Target, a DUF1905 domain-containing protein from Actinomycetes: MPFHATLVRRPGPGGWVFAPVPGSHAPEVAGPFGRVPVTATVDGHTWATSVWRDREAGWLLPVPARVRRGKDDGDTVIAEVAVDPGRL

Starting antibody Fv, with heavy (HC) and light (LC) chains each numbered sequentially: VH: EVQLVQSGAEVKKPGSSVKVSCKASGGSISEHPISWVRQAPGQGLEWMGGILKIIDTTNYAQKFQGRVTITADESTSTAYMELSSLRSEDTAVYYCARIDEDDWWLDIWGQGTLVTVSS VL: NFMLTQPHSVSESPGKTVTISCTRSSGSIGSGGVYWYQQRPGSAPTTVIYRNTKRPSGVPDRFSGSIDSSSNSASLTISGLKTEDEADYYCQSGDNRINVVVFGGGTKLTVL

The predicted pose of the binder on its target:
Amino acid sequence: MPFHATLVRRPGPGGWVFAPVPGSHAPEVAGPFGRVPVTATVDGHTWATSVWRDREAGWLLPVPARVRRGKDDGDTVIAEVAVDPGRL
Amino acid sequence: EVQLVQSGAEVKKPGSSVKVSCKASGGSISEHPISWVRQAPGQGLEWMGGILKIIDTTNYAQKFQGRVTITADESTSTAYMELSSLRSEDTAVYYCARIDEDDWWLDIWGQGTLVTVSS
Amino acid sequence: NFMLTQPHSVSESPGKTVTISCTRSSGSIGSGGVYWYQQRPGSAPTTVIYRNTKRPSGVPDRFSGSIDSSSNSASLTISGLKTEDEADYYCQSGDNRINVVVFGGGTKLTVL
């Protein structure tokens, strides 16, 4: 089920850009270091990646520059994540 | 093929610090945890801590908490381990190793860096 | 944290079979997986078993790993022992809950 997310860039040089994942759309359990492999769709682009459980920020989906196509911190995307059970 | 190449051997005096580098070639380090493992002469493997750069998460073994700092620079694909307040018992070979993305397998090891702490 | 306990040393003759145990002190063996490394003097460790029972490419099938839940232990079994198998062997696991790596104390294998 898709959700809207406002992109957030982590501070510091080379910081990644993430889509926060609401708890209702997030995995129930996490693997090593809070990782769960997923198939993600952001603004119609689908690729294999992971979501990460951060202790303070909750669940985060990294959104590469190639996928963002110019969107950055503060921009809104439509996202969907599906857990990849074959990669657990 | 990913390889981990570490900086060269160091000789240090007690009370000083050492910073060992670990450069990944043939791949990125951001989505794999990079661990640091040491081995004193004639002793076993001892995990010191690790970093997962994509989410800027570090974790340290209790024994080294407060003395070890692990960092990474994604732009150069290089991880670093800094150990402070060195003592003679810190004389060891220091390894970096990559944890596989799906489990706890240390699938790629650096060649090791000998750090000798002596007066 | 849990501990992984290995015998300090084992020895056996060429052509024979040796088993090295790895006993977990708390929580279930195999939780987080069990990994086995071979280390020769002066070299970095190399993997002989990952995910309890699997061999990386290039590791001979005379190396095998197993789990015994009743004794809460893992085992590395090396059959058809060769003199080049003489090395230190470490078991290792991880703890998803606290994100730590745990090594066994290591076992020196002597092939006489």
């Amino acid at each position: 089920m898709p959700f809207h997310a406002t992109l957030v860039r982590r501070p510091g040089p080379g910081g990644w850009v993430f889509a926060p994942v609401p708890g209702s759309h997030a995995p129930e359990v996490a693997g090593p270091f809070g990782r769960v492999p997923v198939t993600a769709t952001v603004d119609g682009h689908t690729w294999a990646t992971s979501v990460w459980r951060d202790r303070e920020a909750g669940w985060l989906l990294p959104v590469p520059a190639r996928v963002r196509r110019g969107k950055d911190d503060g921009d809104t995307v439509i996202a969907e994540v599906a857990v990849d059970p074959g990669r657990l | 093929e990913v390889q981990l190449v570490q900086s060269g051997a160091e000789v240090k005096k007690p009370g000083s610090s050492v910073k060992v580098s670990c450069k990944a070639s043939g791949g990125s380090i951001s989505e794999h945890p990079i661990s640091w493992v040491r081995q004193a002469p004639g002793q076993g493997l001892e995990w010191m801590g690790g970093i997962l750069k994509i989410i800027d998460t570090t974790n340290y073994a209790q024994k080294f908490q407060g003395r070890v700092t692990i960092t990474a620079d994604e732009s150069t694909s290089t991880a670093y381990m800094e150990l402070s307040s060195l003592r003679s018992e810190d004389t060891a070979v220091y390894y970096c190793a990559r944890i596989d993305e799906d489990d706890w397998w240390l699938d790629i090891w650096g060649q090791g860096t000998l750090v000798t702490v002596s007066s | 944290n849990f501990m992984l306990t290995q015998p300090h040393s084992v020895s056996e003759s060429p052509g024979k079979t040796v088993t090295i145990s790895c006993t977990r002190s708390s929580g279930s063996i195999g939780s987080g997986g069990v990994y086995w490394y071979q280390q020769r003097p002066g070299s970095a460790p190399t993997t002989v078993i990952y995910r309890n029972t699997k061999r990386p490419s290039g590791v001979p099938d005379r190396f095998s790993g197993s789990i015994d839940s009743s004794s809460n232990s893992a085992s590395l079994t090396i059959s058809g022992l060769k003199t080049e198998d003489e090395a230190d062997y470490y078991c290792q696991s991880g703890d998803n809950r606290i994100n730590v790596v745990v090594f066994g104390g290591g076992t020196k294998l002597t092939v006489l």

All structures and binding effects here were computed, and would need experiments to confirm them.

## Round 1: HC I54->L

HC I54, in CDR-H2, rested against target W16, W52 and P62. With leucine in its place, the binder was predicted to underperform the running best, at this point the starting design. The variant could not be placed reliably on the target. Leucine is just as large and nonpolar, so its different branching may have mattered in this setting.

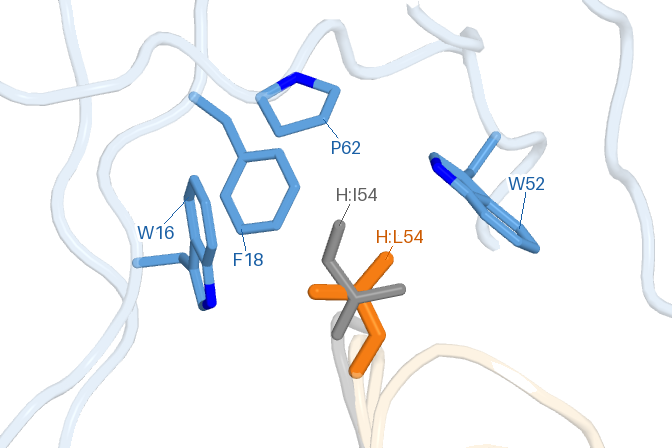
HC I54->L, with the old side chain in gray, the new one in orange, and target W16, F18, W52 and P62 in blue. Only one of the repeated predictions is pictured each time, with dashes for its possible hydrogen bonds; the discussion ignores those that don't recur across predictions.

## Round 2: HC P33->D

HC P33, in CDR-H1, lay against target F33. When aspartate was introduced, predicted binding weakened sharply. No dependable bound structure emerged, but a charge beside an aromatic ring would plausibly be costly to bury.

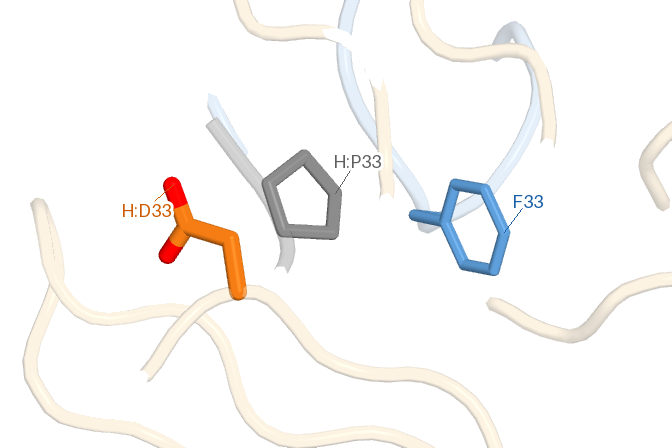
HC P33->D beside target F33.

## Round 3: HC I54->N

This mutation put a polar amide where isoleucine had met target W16, W52 and P62. It registered as a large predicted regression from the running best. The binding geometry was uncertain. Asparagine probably gave these rings too little nonpolar surface to repay shedding its water.

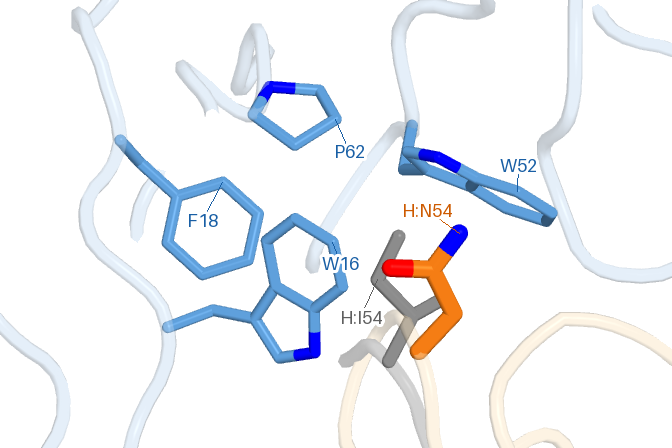
HC I54->N, laid onto the earlier design's pose, with target W16, F18, W52 and P62.

## Round 4: HC S30->N

HC S30, in CDR-H1, only grazed target W16. Asparagine made the design bind about the same in the prediction, and was not kept. It lay more fully against W16, but that added contact was apparently worth little.

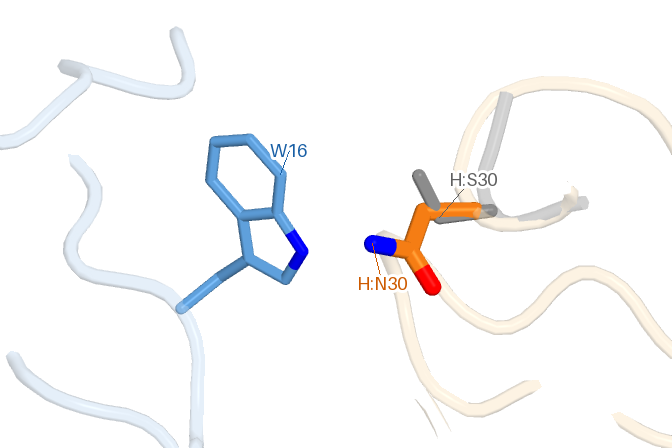
HC S30->N next to target W16.

## Round 5: HC L52->D

HC L52, in CDR-H2, contacted target F33 and W52. Aspartate there was predicted to be a major setback. The variant had no well-defined placement, likely because a short, charged side chain could not replace leucine against two aromatic residues.

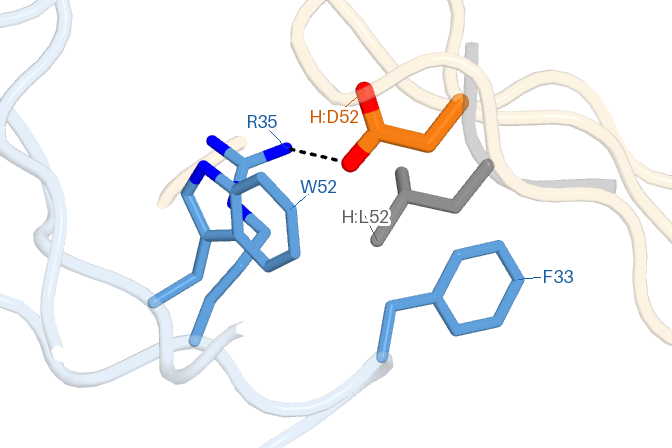
HC L52->D with target F33, R35 and W52.

## Round 6: HC I54->F

An aromatic ring replaced the isoleucine facing target W16, W52 and P62. With it included, the binder was expected to fall short of the running best. Its contacts could not be assigned reliably. Hydrophobicity alone seemed insufficient, and the ring may have been too bulky.

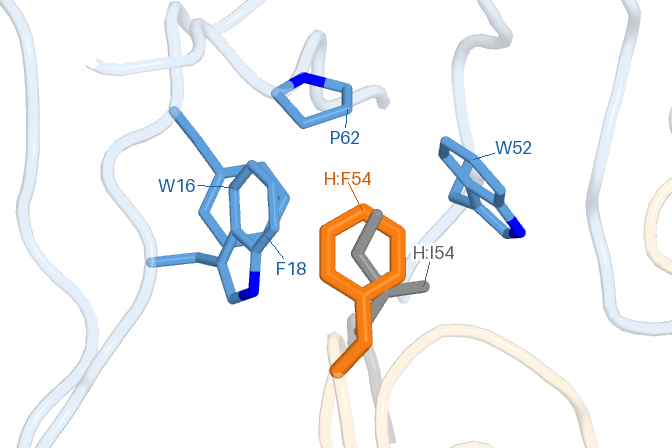
HC I54->F among target W16, F18, W52 and P62.

## Round 7: HC D100->G

HC D100, in CDR-H3, had no lasting contact with the target. When glycine was introduced, predicted binding improved, and this design became the running best.

Glycine itself only brushed target R35, but HC E31 gained contact with target W52, HC I54 with target F18, and HC I99 with target F33. Meanwhile, target R35 lost its packing with HC E101 and its salt bridge to HC D102. Greater backbone freedom, or one less charge in an acidic loop, may have let the binder settle closer to the aromatic surface.

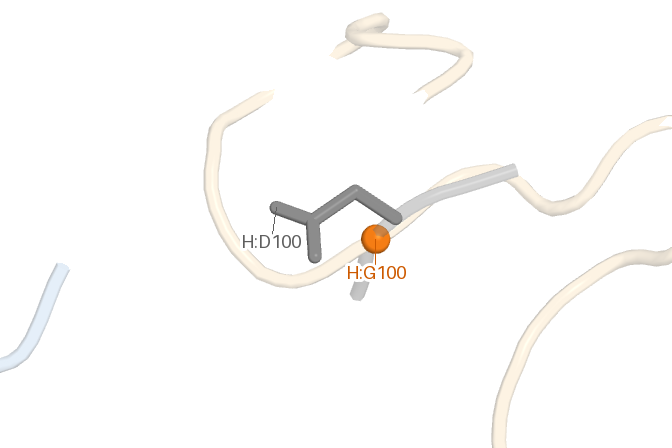
HC D100->G, with no target residue near enough to draw.

## Round 8: HC L52->F

Phenylalanine replaced the leucine that lay against target F33 and W52. The computed result was a steep regression from the running best. No trustworthy pose was found. Since aspartate had also fared badly, the site probably needed both leucine's nonpolar character and its size.

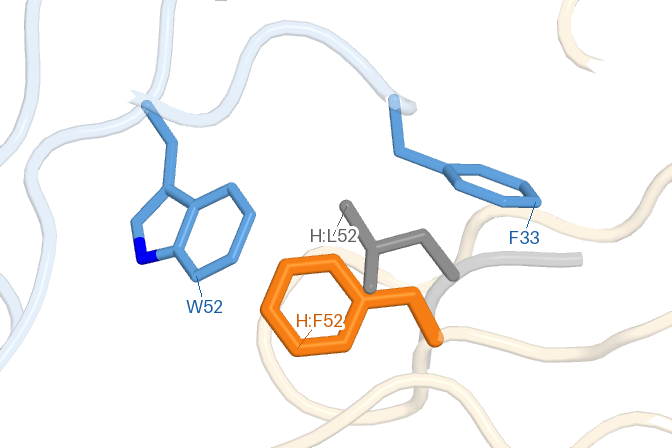
HC L52->F beside target F33 and W52.

## Round 9: HC S30->F

In the running best, HC S30 now sat against target W16. Phenylalanine made the design bind worse in the prediction. The ring still met W16, but HC E31 lost contact with target W52. A position that had earlier tolerated asparagine may have been unable to take a large ring without displacing its neighbor.

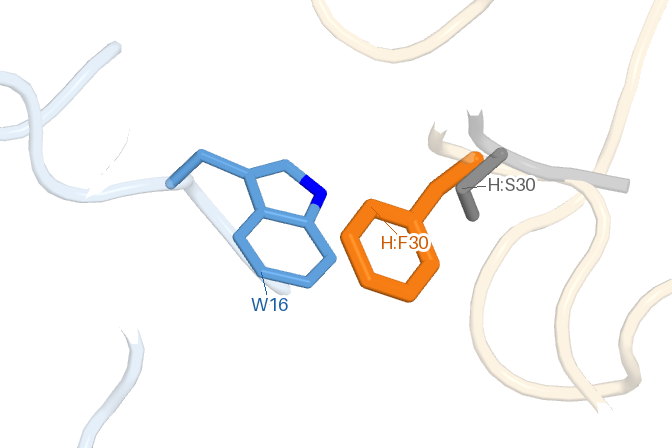
HC S30->F next to target W16.

## Round 10: HC I54->A

HC I54 by now touched target W16, F18, W52 and P62. Trimming it to alanine was a predicted setback. Alanine reached only W52, and HC D103 also lost contact with target P32. A methyl group was probably too small to fill the space among these rings.

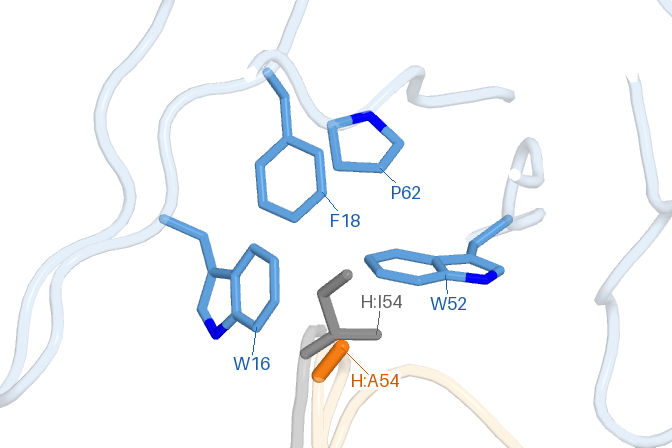
HC I54->A among target W16, F18, W52 and P62.

## Round 11: LC I98->E

LC I98, in CDR-L3, made no consistent contact with the target. With glutamate there, the binder was predicted to track the running best closely, and the mutation was not kept. Glutamate did not engage the target either, which likely explained why the new charge mattered so little.

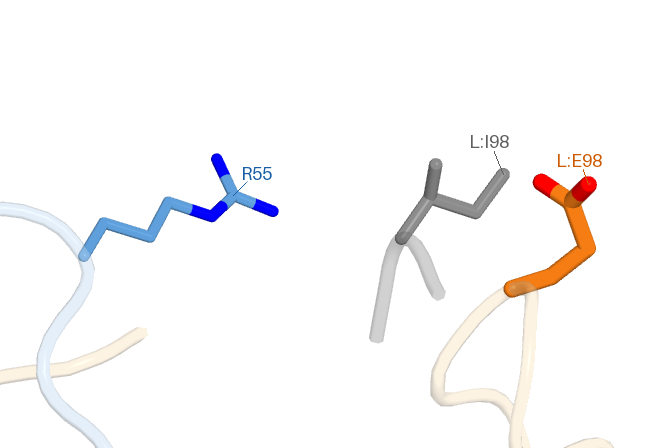
LC I98->E with target R55.

## Round 12: HC P33->L

Leucine replaced the proline resting on target F33. Once it was introduced, computed binding stayed about the same, so proline was retained. Leucine preserved that contact. HC E31 gained a hydrogen bond to target T49 but left target W52, and HC I99 left target F33. These shifts may have offset each other, and the contrast with aspartate suggested that staying nonpolar mattered more than being proline.

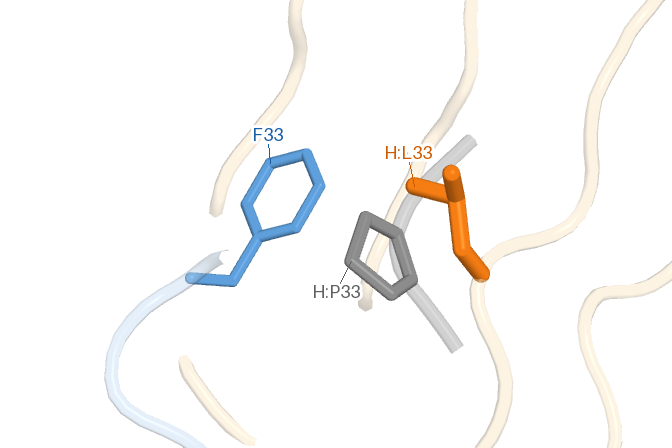
HC P33->L beside target F33.

## Round 13: HC I54->L

The mutation from round 1 returned, now in a design carrying HC G100, where isoleucine contacted target W16, F18, W52 and P62. It came out as a predicted improvement and became the running best.

Leucine touched the same residues, while HC E31 lost contact with target W52, so the contacts did not explain the gain. HC D100->G may have shifted the interface enough to suit leucine's branching. The same mutation thus had opposite predicted effects in two backgrounds.

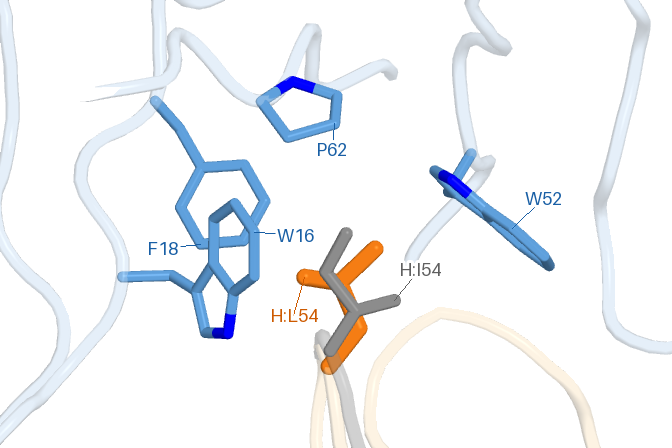
HC I54->L among target W16, F18, W52 and P62.

## Round 14: HC I55->L

HC I55, in CDR-H2, lay against target F18 and D54 in the running best. Leucine there was predicted to be a large improvement, and was carried forward.

HC L55 kept target F18, exchanged target D54 for W52, and made a backbone hydrogen bond to target R10. HC T57 also gained contact with target F33. Isoleucine had made the same R10 and W52 contacts in the starting design, so leucine may have let the altered loop recover them, with an aromatic partner suiting it better than an acidic one.

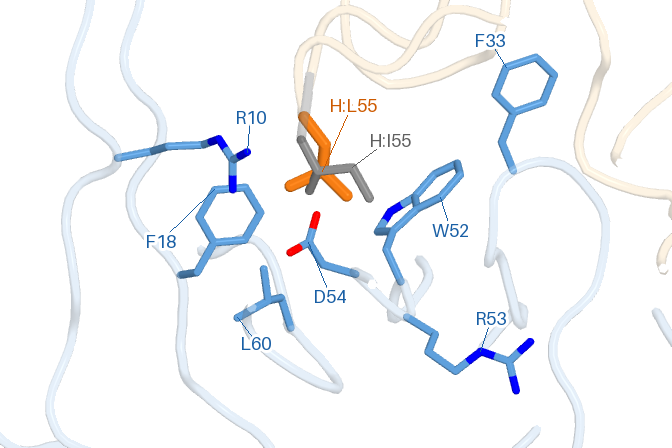
HC I55->L with target R10, F18, F33, W52, R53, D54 and L60.

## Round 15: HC D102->N

HC D102, in CDR-H3, made only glancing contact with target R87. With the neutral amide in its place, the binder was expected to fall far below the running best. Asparagine met target P37 and HC E31 gained a backbone hydrogen bond to target R35, while HC T57 lost target F33. Removing a negative charge near the target's arginines may have weakened longer-range attraction, though the contacts alone did not account for so large a drop.

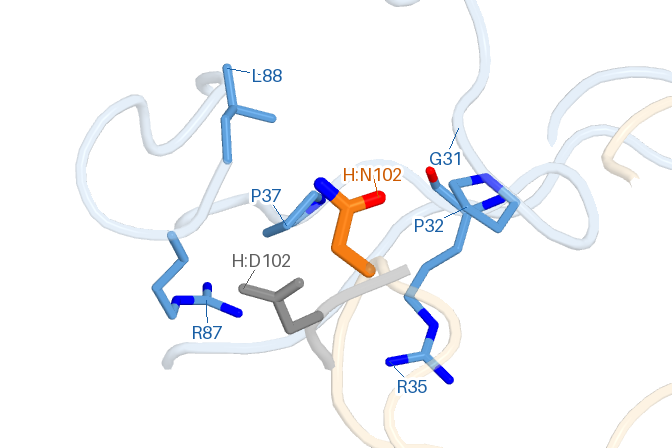
HC D102->N, with the old binder laid onto the new pose, near target G31, P32, R35, P37, R87 and L88.

## Round 16: HC W104->I

HC W104, in CDR-H3, rested on target P32. When isoleucine was introduced, predicted binding weakened greatly.

Isoleucine made no stable contact. HC W105 took over target P32, and HC D103 met target P37 and formed a salt bridge with target R35. However, HC L55 lost target W52, and HC T57 and I99 both lost target F33. The broad tryptophan ring probably held the loop in an arrangement that supported this aromatic packing.

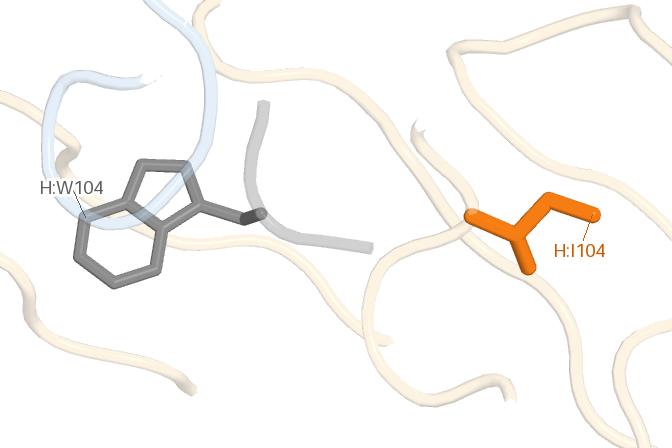
HC W104->I, with the old binder laid onto the new pose and no target residue near enough to draw.

## Final design and target preferences

The best design combined HC I54->L + HC I55->L + HC D100->G. It was predicted to bind far better than the start, with a confidently modelled interface.

Final sequence: VH: EVQLVQSGAEVKKPGSSVKVSCKASGGSISEHPISWVRQAPGQGLEWMGGILKLLDTTNYAQKFQGRVTITADESTSTAYMELSSLRSEDTAVYYCARIGEDDWWLDIWGQGTLVTVSS VL: NFMLTQPHSVSESPGKTVTISCTRSSGSIGSGGVYWYQQRPGSAPTTVIYRNTKRPSGVPDRFSGSIDSSSNSASLTISGLKTEDEADYYCQSGDNRINVVVFGGGTKLTVL

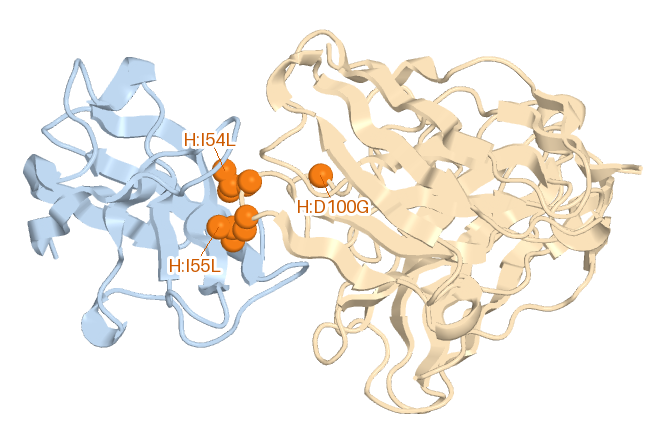
The final complex, with the target in pale blue, the binder in pale orange, and the positions changed from the start as orange spheres.

The predictions favored medium-sized aliphatic side chains against the target's aromatic surface. Three CDR-H2 leucines covered it: HC L52 on target F33 and W52, HC L54 on target W16, F18, W52 and P62, and HC L55 on target F18 and W52. Leucine at HC 54 was favored only alongside HC G100. HC 33 accepted proline or leucine against target F33, which LC N99, never varied, also contacted.

In CDR-H3, the predictions favored glycine at HC 100, aspartate at HC 102, and tryptophan at HC 104 against target P32. HC E101, also never varied, formed salt bridges with target R35 and R87.

They disfavored aspartate at HC 33 or 52, a polar or tiny side chain at HC 54, and phenylalanine at HC 30, 52 or 54. Neutralizing HC D102 or shrinking HC W104 carried a large predicted cost even though new contacts appeared.